User: The target is a TetR/AcrR family transcriptional regulator from Alcanivoracaceae: MSGTTDKAGADTPGQRGPVDHERREQILAVADDLFKAHGYRKTSVTDIAREIGVSGAYLYKFFNSKQAIGEAVCARALASMDDALRAVVERDQPATRRLRDLLQTLLQEGLRLFLKERRLHDIVVVSIENQWAVTEEHNQVVYDAIQRIVSDGRESGEFERKTPLDEVCTAIRVTAAAYAHPVLLSRLGNTDEMEAKLSAVTNLILRSLAP

The starting design is a 94-residue minibinder: SLKKDLKELVKLVEKGKEEKAVKLAKKILVEYEAMSEKDFEKGLKLLKEEKKDKEVIKFLKEAAKAAKKGNISKAIQKLDQIDRVALIAIEEAN

Folding the sequences together gives this model.
Amino acid sequence: MSGTTDKAGADTPGQRGPVDHERREQILAVADDLFKAHGYRKTSVTDIAREIGVSGAYLYKFFNSKQAIGEAVCARALASMDDALRAVVERDQPATRRLRDLLQTLLQEGLRLFLKERRLHDIVVVSIENQWAVTEEHNQVVYDAIQRIVSDGRESGEFERKTPLDEVCTAIRVTAAAYAHPVLLSRLGNTDEMEAKLSAVTNLILRSLAP
Amino acid sequence: SLKKDLKELVKLVEKGKEEKAVKLAKKILVEYEAMSEKDFEKGLKLLKEEKKDKEVIKFLKEAAKAAKKGNISKAIQKLDQIDRVALIAIEEAN
């Protein structure tokens, strides 16, 4: 039997119980700190292992690659944003209000992650440059949130029904990405300017959706 | 650039130029993944002594296949497997 056989969990090692969960979280916390301090590209699996006091081979029991560690760090950072977006979608409010709140939440969460934890921007930029799946998954969360709100607004009569749904949702996503994208946030000016620009864009979007 | 180096890796693998492909993989892993050049060389030597260097060639072919399809992420992920097996070989020798 070769050493490359079909062991269960080979693609997701280290998720067998509370002790493995705690060790996995320790690895991610240390990796996050090192990525923030030195940058993703300048941090090796061996650097992370040394900081924990284990071998690099031991780390590979929990993660199949450096990229898997990076994606997990990025996913942890995006989890609170994605949860906030889902909460807006589920509010018992008119679709016009939920769409305004969604765009505002996207900006506020991006500002929190970018301005408070500037080094997170580096790993997100790497994820985009290398086309990591975690970036695509986050973009899908944003798209699905927009689609749910627009669909609800069409059913309630708040929004027009003539423009193809996918075209509307894509246009809103593309427009919103310019205001919540980590790379682009530093180019929008100070926080007051960002808020004013987003408000103007939001008003334009809502007028375009009017029946 | 990484894209340029991956295109060259595809050419070397398709031409069966295994030694050159390994050398280019080292450059890529050192430059873009922060692997120690010393660890790469030590790990590769140990793998050859254990007659396990076919695994390195396997990962190179998988990386090239992914790169040819334009999947940079998967290509890097496959090259990272060389780092994994090199570190394991170093640890087992100690």
């Amino acid at each position: 039997m070769s050493g490359t056989t079909d062991k269960a969990g080979a693609d997701t090692p280290g998720q067998r119980g509370p002790v493995d969960h705690e060790r996995r979280e320790q690895i991610l916390a240390v990796a996050d700190d090192l990525f923030k301090a030195h940058g993703y590209r300048k941090t090796s699996v061996t650097d992370i292992a040394r900081e924990i006091g284990v071998s690099g081979a031991y780390l590979y029991k929990f993660f199949n690659s450096k990229q898997a560690i990076g994606e997990a760090v990025c996913a942890r950072a995006l989890a609170s944003m994605d949860d906030a977006l889902r909460a807006v979608v589920e509010r018992d409010q008119p679709a016009t209000r939920r769409l305004r709140d969604l765009l505002q939440t996207l900006l506020q969460e991006g500002l929190r992650l970018f301005l408070k934890e500037r080094r997170l921007h580096d790993i997100v930029v790497v994820s985009i440059e290398n086309q990591w799946a975690v970036t695509e998954e986050h973009n899908q969360v944003v798209y699905d949130a927009i689609q749910r709100i627009v669909s609800d607004g069409r059913e309630s009569g708040e929004f027009e029904r003539k423009t193809p749904l996918d075209e509307v949702c894509t246009a809103i996503r593309v427009t919103a990405a310019a205001y919540a994208h980590p790379v682009l946030l530093s180019r929008l000016g100070n926080t007051d300017e960002m808020e004013a620009k987003l408000s103007a864009v939001t008003n334009l979007i809502l007028r375009s959706l009017a029946p | 650039s990484l894209k340029k180096d991956l295109k060259e890796l595809v050419k070397l693998v398709e031409k069966g130029k295994e030694e050159k492909a390994v050398k280019l993989a080292k450059k890529i892993l050192v430059e873009y993944e922060a692997m120690s050049e010393k660890d790469f060389e030590k790990g590769l030597k140990l793998l050859k002594e254990e007659k396990k260097d076919k695994e390195v060639i396997k990962f190179l072919k998988e990386a090239a296949k992914a790169a040819k399809k334009g999947n940079i992420s998967k290509a890097i992920q496959k090259l990272d497997q060389i780092d994994r097996v090199a570190l394991i070989a170093i640890e087992e020798a100690n």

Where does it sit?

Advisor: Its fifth helix lies along target residues S55, G56, A57, Y60, N64, S65 and Q67, while binder E33 and A34 meet target K66, K42 and S44. All structures and binding effects here are computed predictions, not experimental measurements. Each variant is compared with the parent, the best design so far.

User: Binder D39, in helix 3, only grazes target T46. What does D39L do?

Advisor: It is predicted to be very harmful. The binder has no reliable placement, so contacts cannot explain the result. Leucine may suit this spot poorly because it cannot offer a hydrogen bond to the threonine hydroxyl.

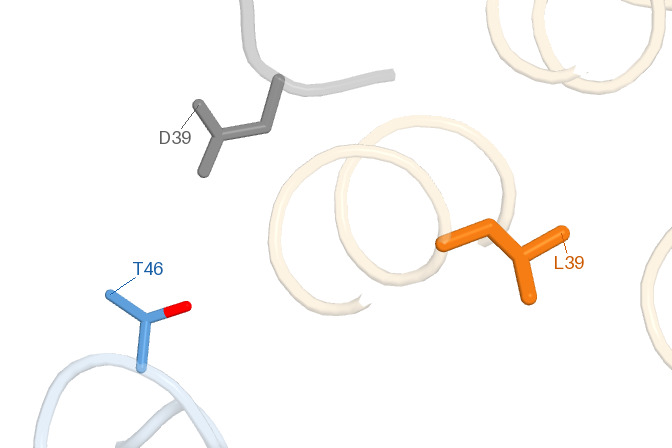
D39L is overlaid on the parent's pose near target T46, with the old side chain gray, the new one orange and target residues blue. Throughout, dashed lines are the polar contacts of just the one model drawn; some don't hold up in repeat predictions, and the text doesn't count them.

User: Binder Y32, in helix 2, brushes target R41 and K66. How about Y32S?

Advisor: Predicted affinity is far lower, and the binding arrangement becomes uncertain. Serine may be too small to replace the ring's support of the interface or the binder's own fold.

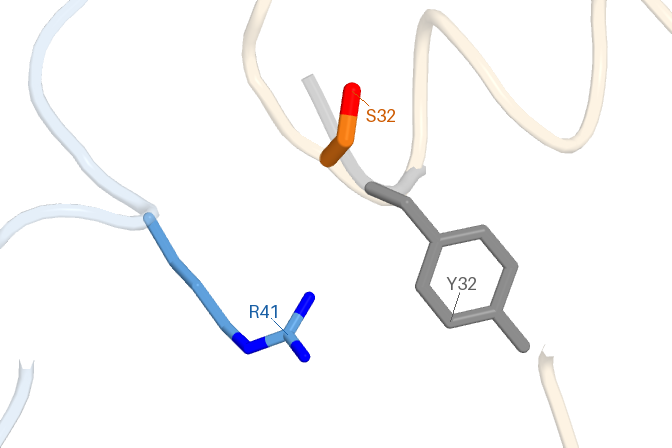
Y32S is shown beside target R41.

User: What about I88M in helix 5, where isoleucine rests against target A57?

Advisor: The change is predicted to be harmless but brings no gain, so I88 stays. Methionine only skims target A57, suggesting that another nonpolar side chain can serve without a snug fit.

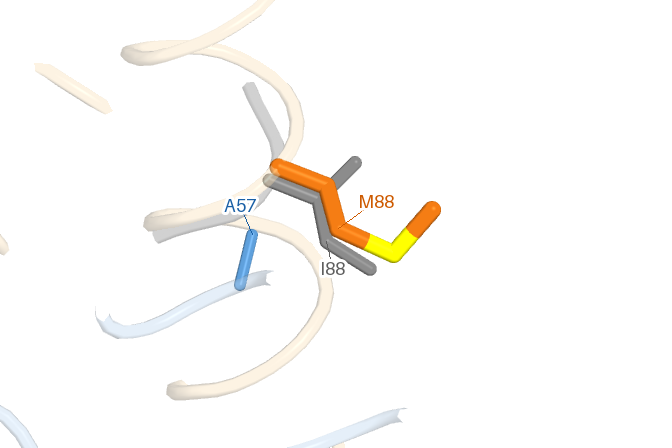
I88M is shown beside target A57.

User: Further along that helix, E91 hydrogen-bonds to target S55 and touches A57. What happens with E91D?

Advisor: It is predicted to improve binding, and this variant becomes the parent. Aspartate keeps the contact with target A57, though not the S55 bond. Elsewhere, binder A34 meets target T43, binder I72 meets target N130, and binder S73 forms a backbone-to-backbone hydrogen bond with that same asparagine. The shorter acid may let the whole binder settle more closely.

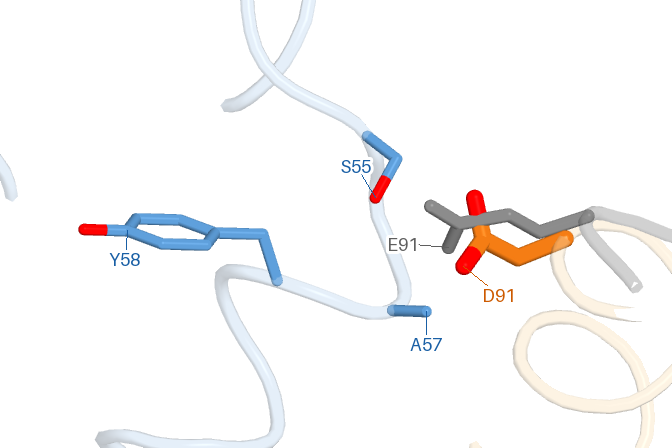
E91D appears with target S55, A57 and Y58.

User: Binder D80, also in helix 5, lies against target S65 and hydrogen-bonds to the backbone of K66 and Q67. What of D80N?

Advisor: Predicted affinity is lower. Asparagine still touches target S65, but the backbone bonds disappear, as do binder contacts with target N130 and W132. Backbone NH groups at the start of a helix often favor a carboxylate, which a neutral amide probably replaces poorly.

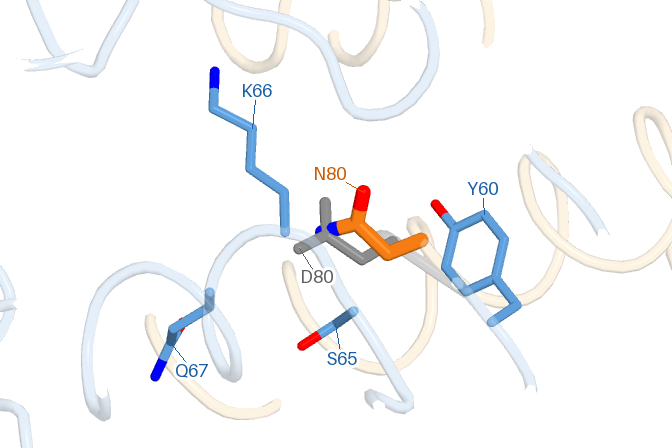
D80N appears with target Y60, S65, K66 and Q67.

User: Binder D91 now touches target A57. How does D91T fare?

Advisor: It is predicted to impair binding severely, with no dependable docking. Losing the charge may matter, and threonine's branched side chain is also less suited to a helix.

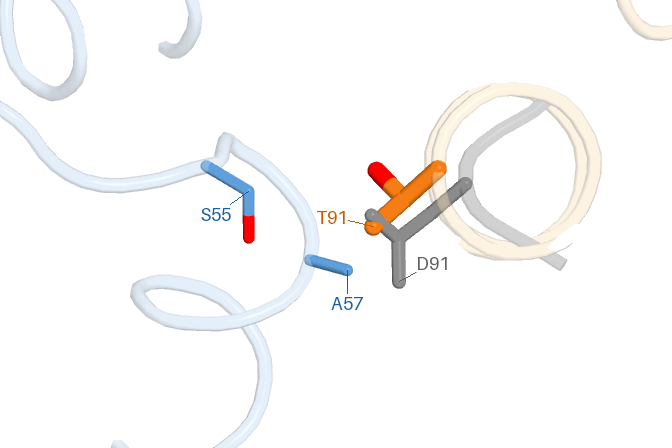
D91T is shown near target S55 and A57.

User: D80E keeps the charge facing target S65, K66 and Q67. What follows?

Advisor: This change is predicted to be harmful. Glutamate touches target S65 and K66 and retains the K66 backbone bond, but loses the one to Q67. Contacts with target T43 and N130 also go. The extra methylene probably puts the charge out of position.

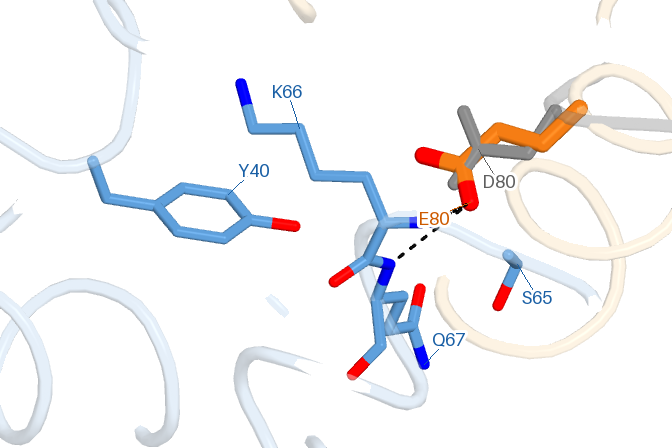
D80E appears with target Y40, S65, K66 and Q67.

User: And D80Y, replacing that same backbone-bound aspartate with a ring?

Advisor: Predicted affinity is much lower. Tyrosine lies against target Y60, S65 and K66 without the backbone bonds. Although binder E33 gains a salt bridge to target K66, contacts with target T43, S44 and N130 are lost. Added bulk apparently cannot replace the aspartate's polar fit.

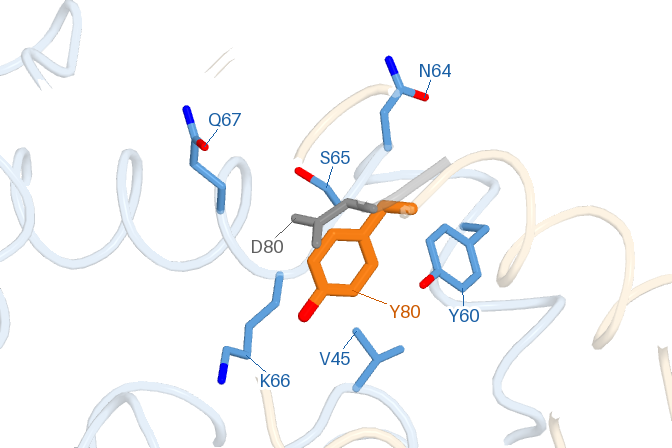
D80Y is shown among target V45, Y60 and N64 through Q67.

User: Binder E33, in helix 2, touches target K66 and hydrogen-bonds to it through its own backbone. What does E33Q do?

Advisor: Predicted affinity is essentially unchanged, and the parent stays. Glutamine makes the same contacts, consistent with an interaction that does not need the side chain's charge.

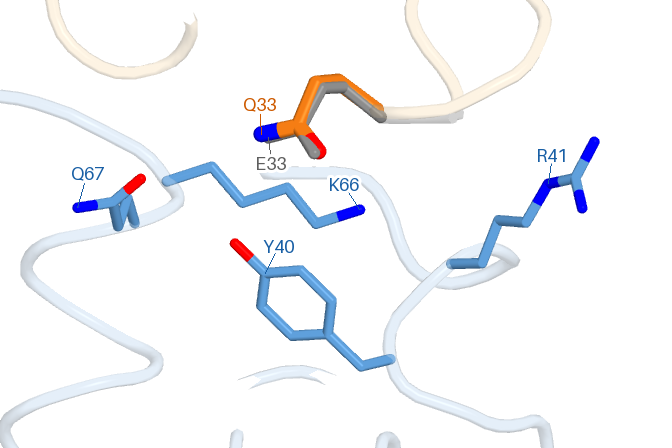
E33Q appears with target Y40, R41, K66 and Q67.

User: In the adjoining loop, A34 sits against target K42, T43 and S44. What about A34Y?

Advisor: It is predicted to impair binding. Tyrosine contacts target K66 instead, while binder E33 trades its hold on that lysine for target K42, and binder I72 leaves target N130. The ring probably does not fit where alanine sits.

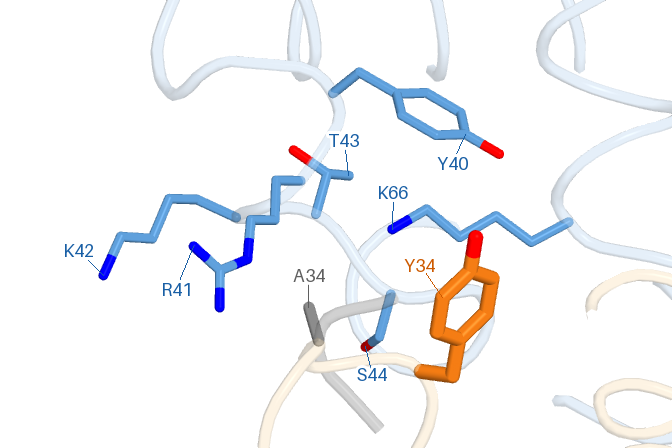
A34Y is shown with target Y40 through S44, and K66.

User: Binder Q77, in helix 5, makes only glancing contact with target S65 and Q67. How does Q77E fare?

Advisor: Predicted affinity is higher, making E91D/Q77E the parent. Glutamate hydrogen-bonds to target S65, and binder E33 gains a hydrogen bond to target Y40. The carboxylate is plausibly a better partner for the serine hydroxyl than the amide is.

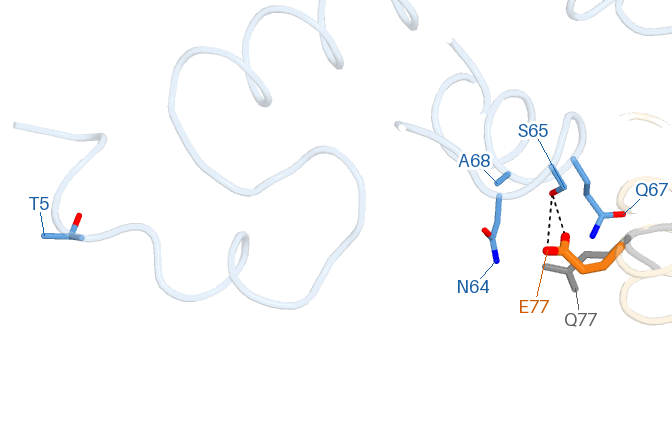
Q77E appears with target T5, N64, S65, Q67 and A68.

User: What if I88E puts an acid where the binder's isoleucine meets target A57?

Advisor: That is predicted to be harmful. Glutamate hardly reaches target A57, and hydrogen bonds from binder E33, S73 and E77 to target Y40, Q67 and S65, respectively, are lost. Since methionine is tolerated with similarly light contact, the likelier problem is charge beside a nonpolar methyl group.

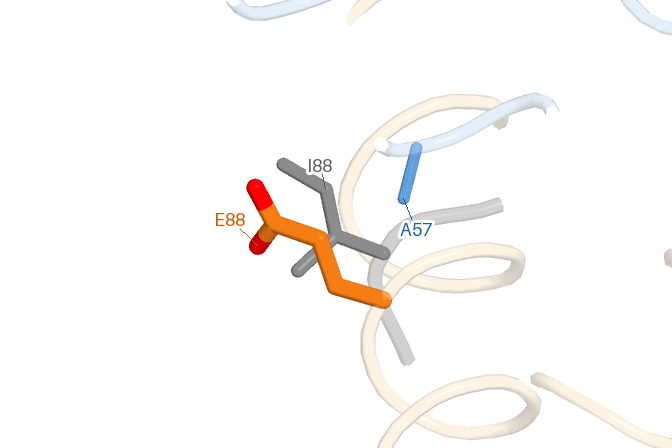
I88E is shown beside target A57.

User: Binder D91 also rests on target A57. What about D91L?

Advisor: Predicted affinity is far lower, and no convincing complex emerges. Taken with the threonine result, this suggests that the position needs an acid more than it needs nonpolar contact.

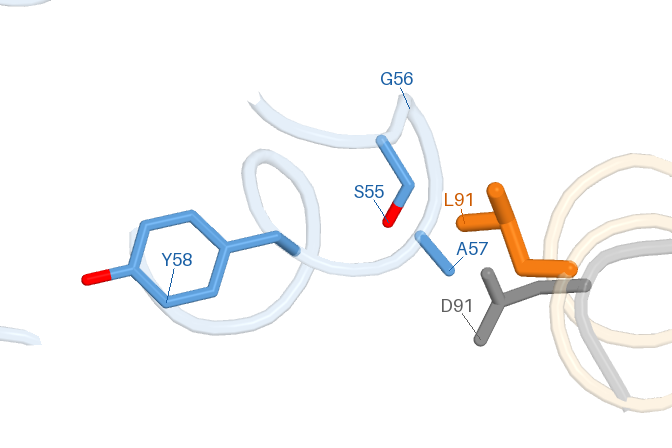
D91L is overlaid on the parent's pose near target S55, G56, A57 and Y58.

User: In this parent, binder Y32 leans on target R41. What does Y32E do?

Advisor: It is predicted to impair binding. Glutamate keeps that contact and adds a salt bridge to the arginine, yet hydrogen bonds to target Y40 and S65 vanish, and binder I88 leaves target A57. The ring may position the binder in a way neither glutamate nor serine can.

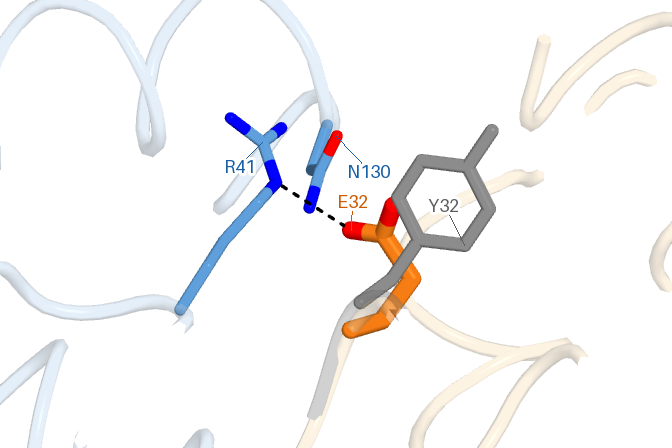
Y32E appears with target R41 and N130.

User: A34G removes the binder methyl group that touches target K42, T43 and S44. What is the result?

Advisor: The change is predicted to be helpful, so E91D/Q77E/A34G becomes the parent. Glycine exchanges those contacts for a backbone-to-backbone hydrogen bond with target R41. Binder D39 now hydrogen-bonds to target T46, and binder D80 lies against target K66. Glycine's small size and flexibility probably let the loop approach the target's main chain.

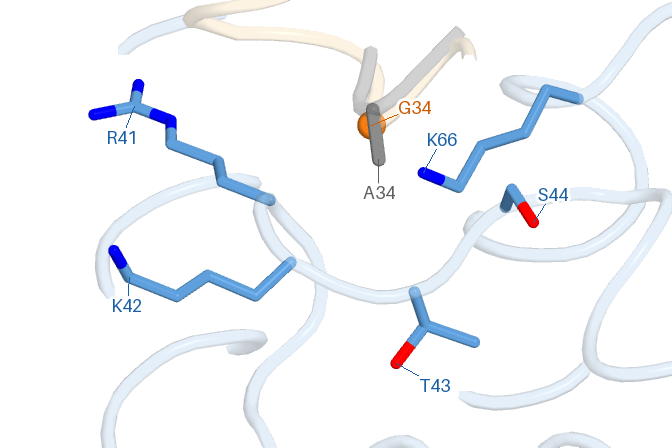
A34G is shown with target R41 through S44, and K66.

User: Binder D80 now touches target S65 and K66, still bonding to the K66 and Q67 backbone. And D80P?

Advisor: It is predicted to be very harmful, leaving the binder without a credible position. Proline removes the carboxylate and probably distorts helix 5 too.

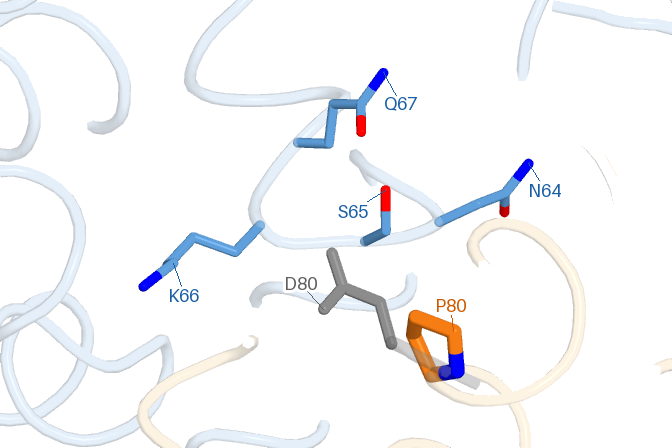
D80P appears with target N64, S65, K66 and Q67.

User: Early in helix 5, I72 contacts target N130 and Q131, and its backbone hydrogen-bonds to the latter. What about I72Y?

Advisor: Predicted affinity is much lower. Tyrosine finds no lasting target contact, and binder S73, I76 and E77 lose interactions with target N130, Q67 and S65, respectively. The larger ring may dislodge this end of the helix.

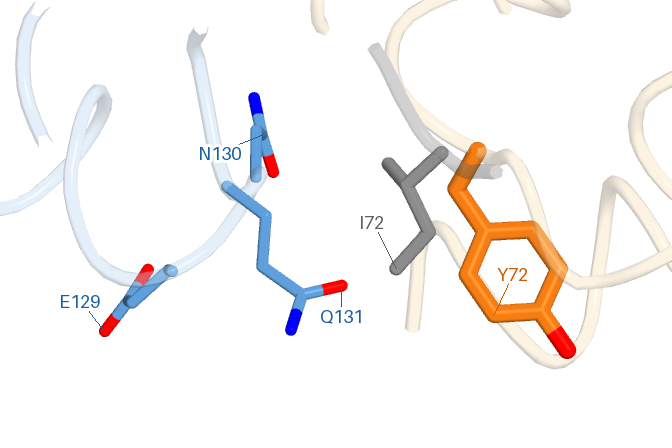
I72Y is shown near target E129, N130 and Q131.

User: Binder E50, in helix 3, has no persistent contact with the target. What does E50I do?

Advisor: It is predicted to be harmless, with no advantage, and is not kept. Isoleucine does not engage the target either, which probably explains the indifference.

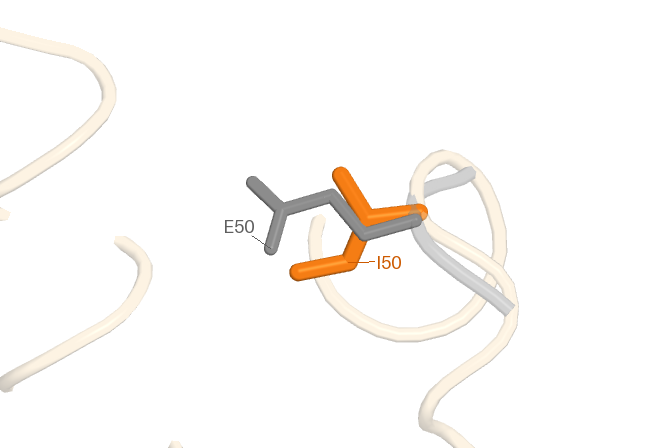
E50I is shown with no target residue close enough to draw.

User: Which design comes out best, and what does this target want?

Advisor: E91D/Q77E/A34G has far higher predicted affinity than the start, with a confidently modelled interface. Its sequence is: SLKKDLKELVKLVEKGKEEKAVKLAKKILVEYEGMSEKDFEKGLKLLKEEKKDKEVIKFLKEAAKAAKKGNISKAIEKLDQIDRVALIAIDEAN

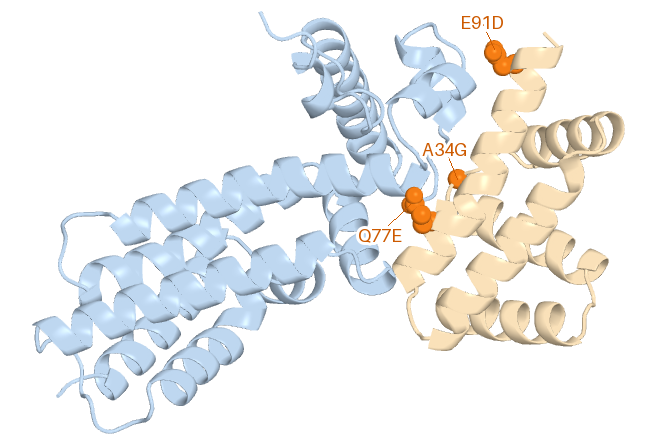
The final complex shows the target in pale blue and the binder in pale orange, with side chains that differ from the start as orange spheres.

The predictions favor a helix with precisely placed acids. Binder D80 holds the backbone of target K66 and Q67, and none of its tested replacements matches it. Binder E77 hydrogen-bonds to target S65 despite the nearby negative charge of target E71, and binder D91 bonds to target S55 in the final complex.

They also favor nonpolar side chains of moderate size: binder I72 against target N130 and Q131, and isoleucine or methionine at binder position 88 beside target A57. Binder D83, R84 and L87 surround target Y60, though no variant tests them.

Away from that helix, the preference is for binder Y32 against target R41, glycine at binder position 34 to meet that arginine's backbone, and binder D39 beside target T46. The predictions argue against tyrosine at binder positions 34, 72 or 80, an acid at 88, and removing the acids at 39, 80 or 91. They also give no reason to accept a new salt bridge at the cost of the surrounding fit.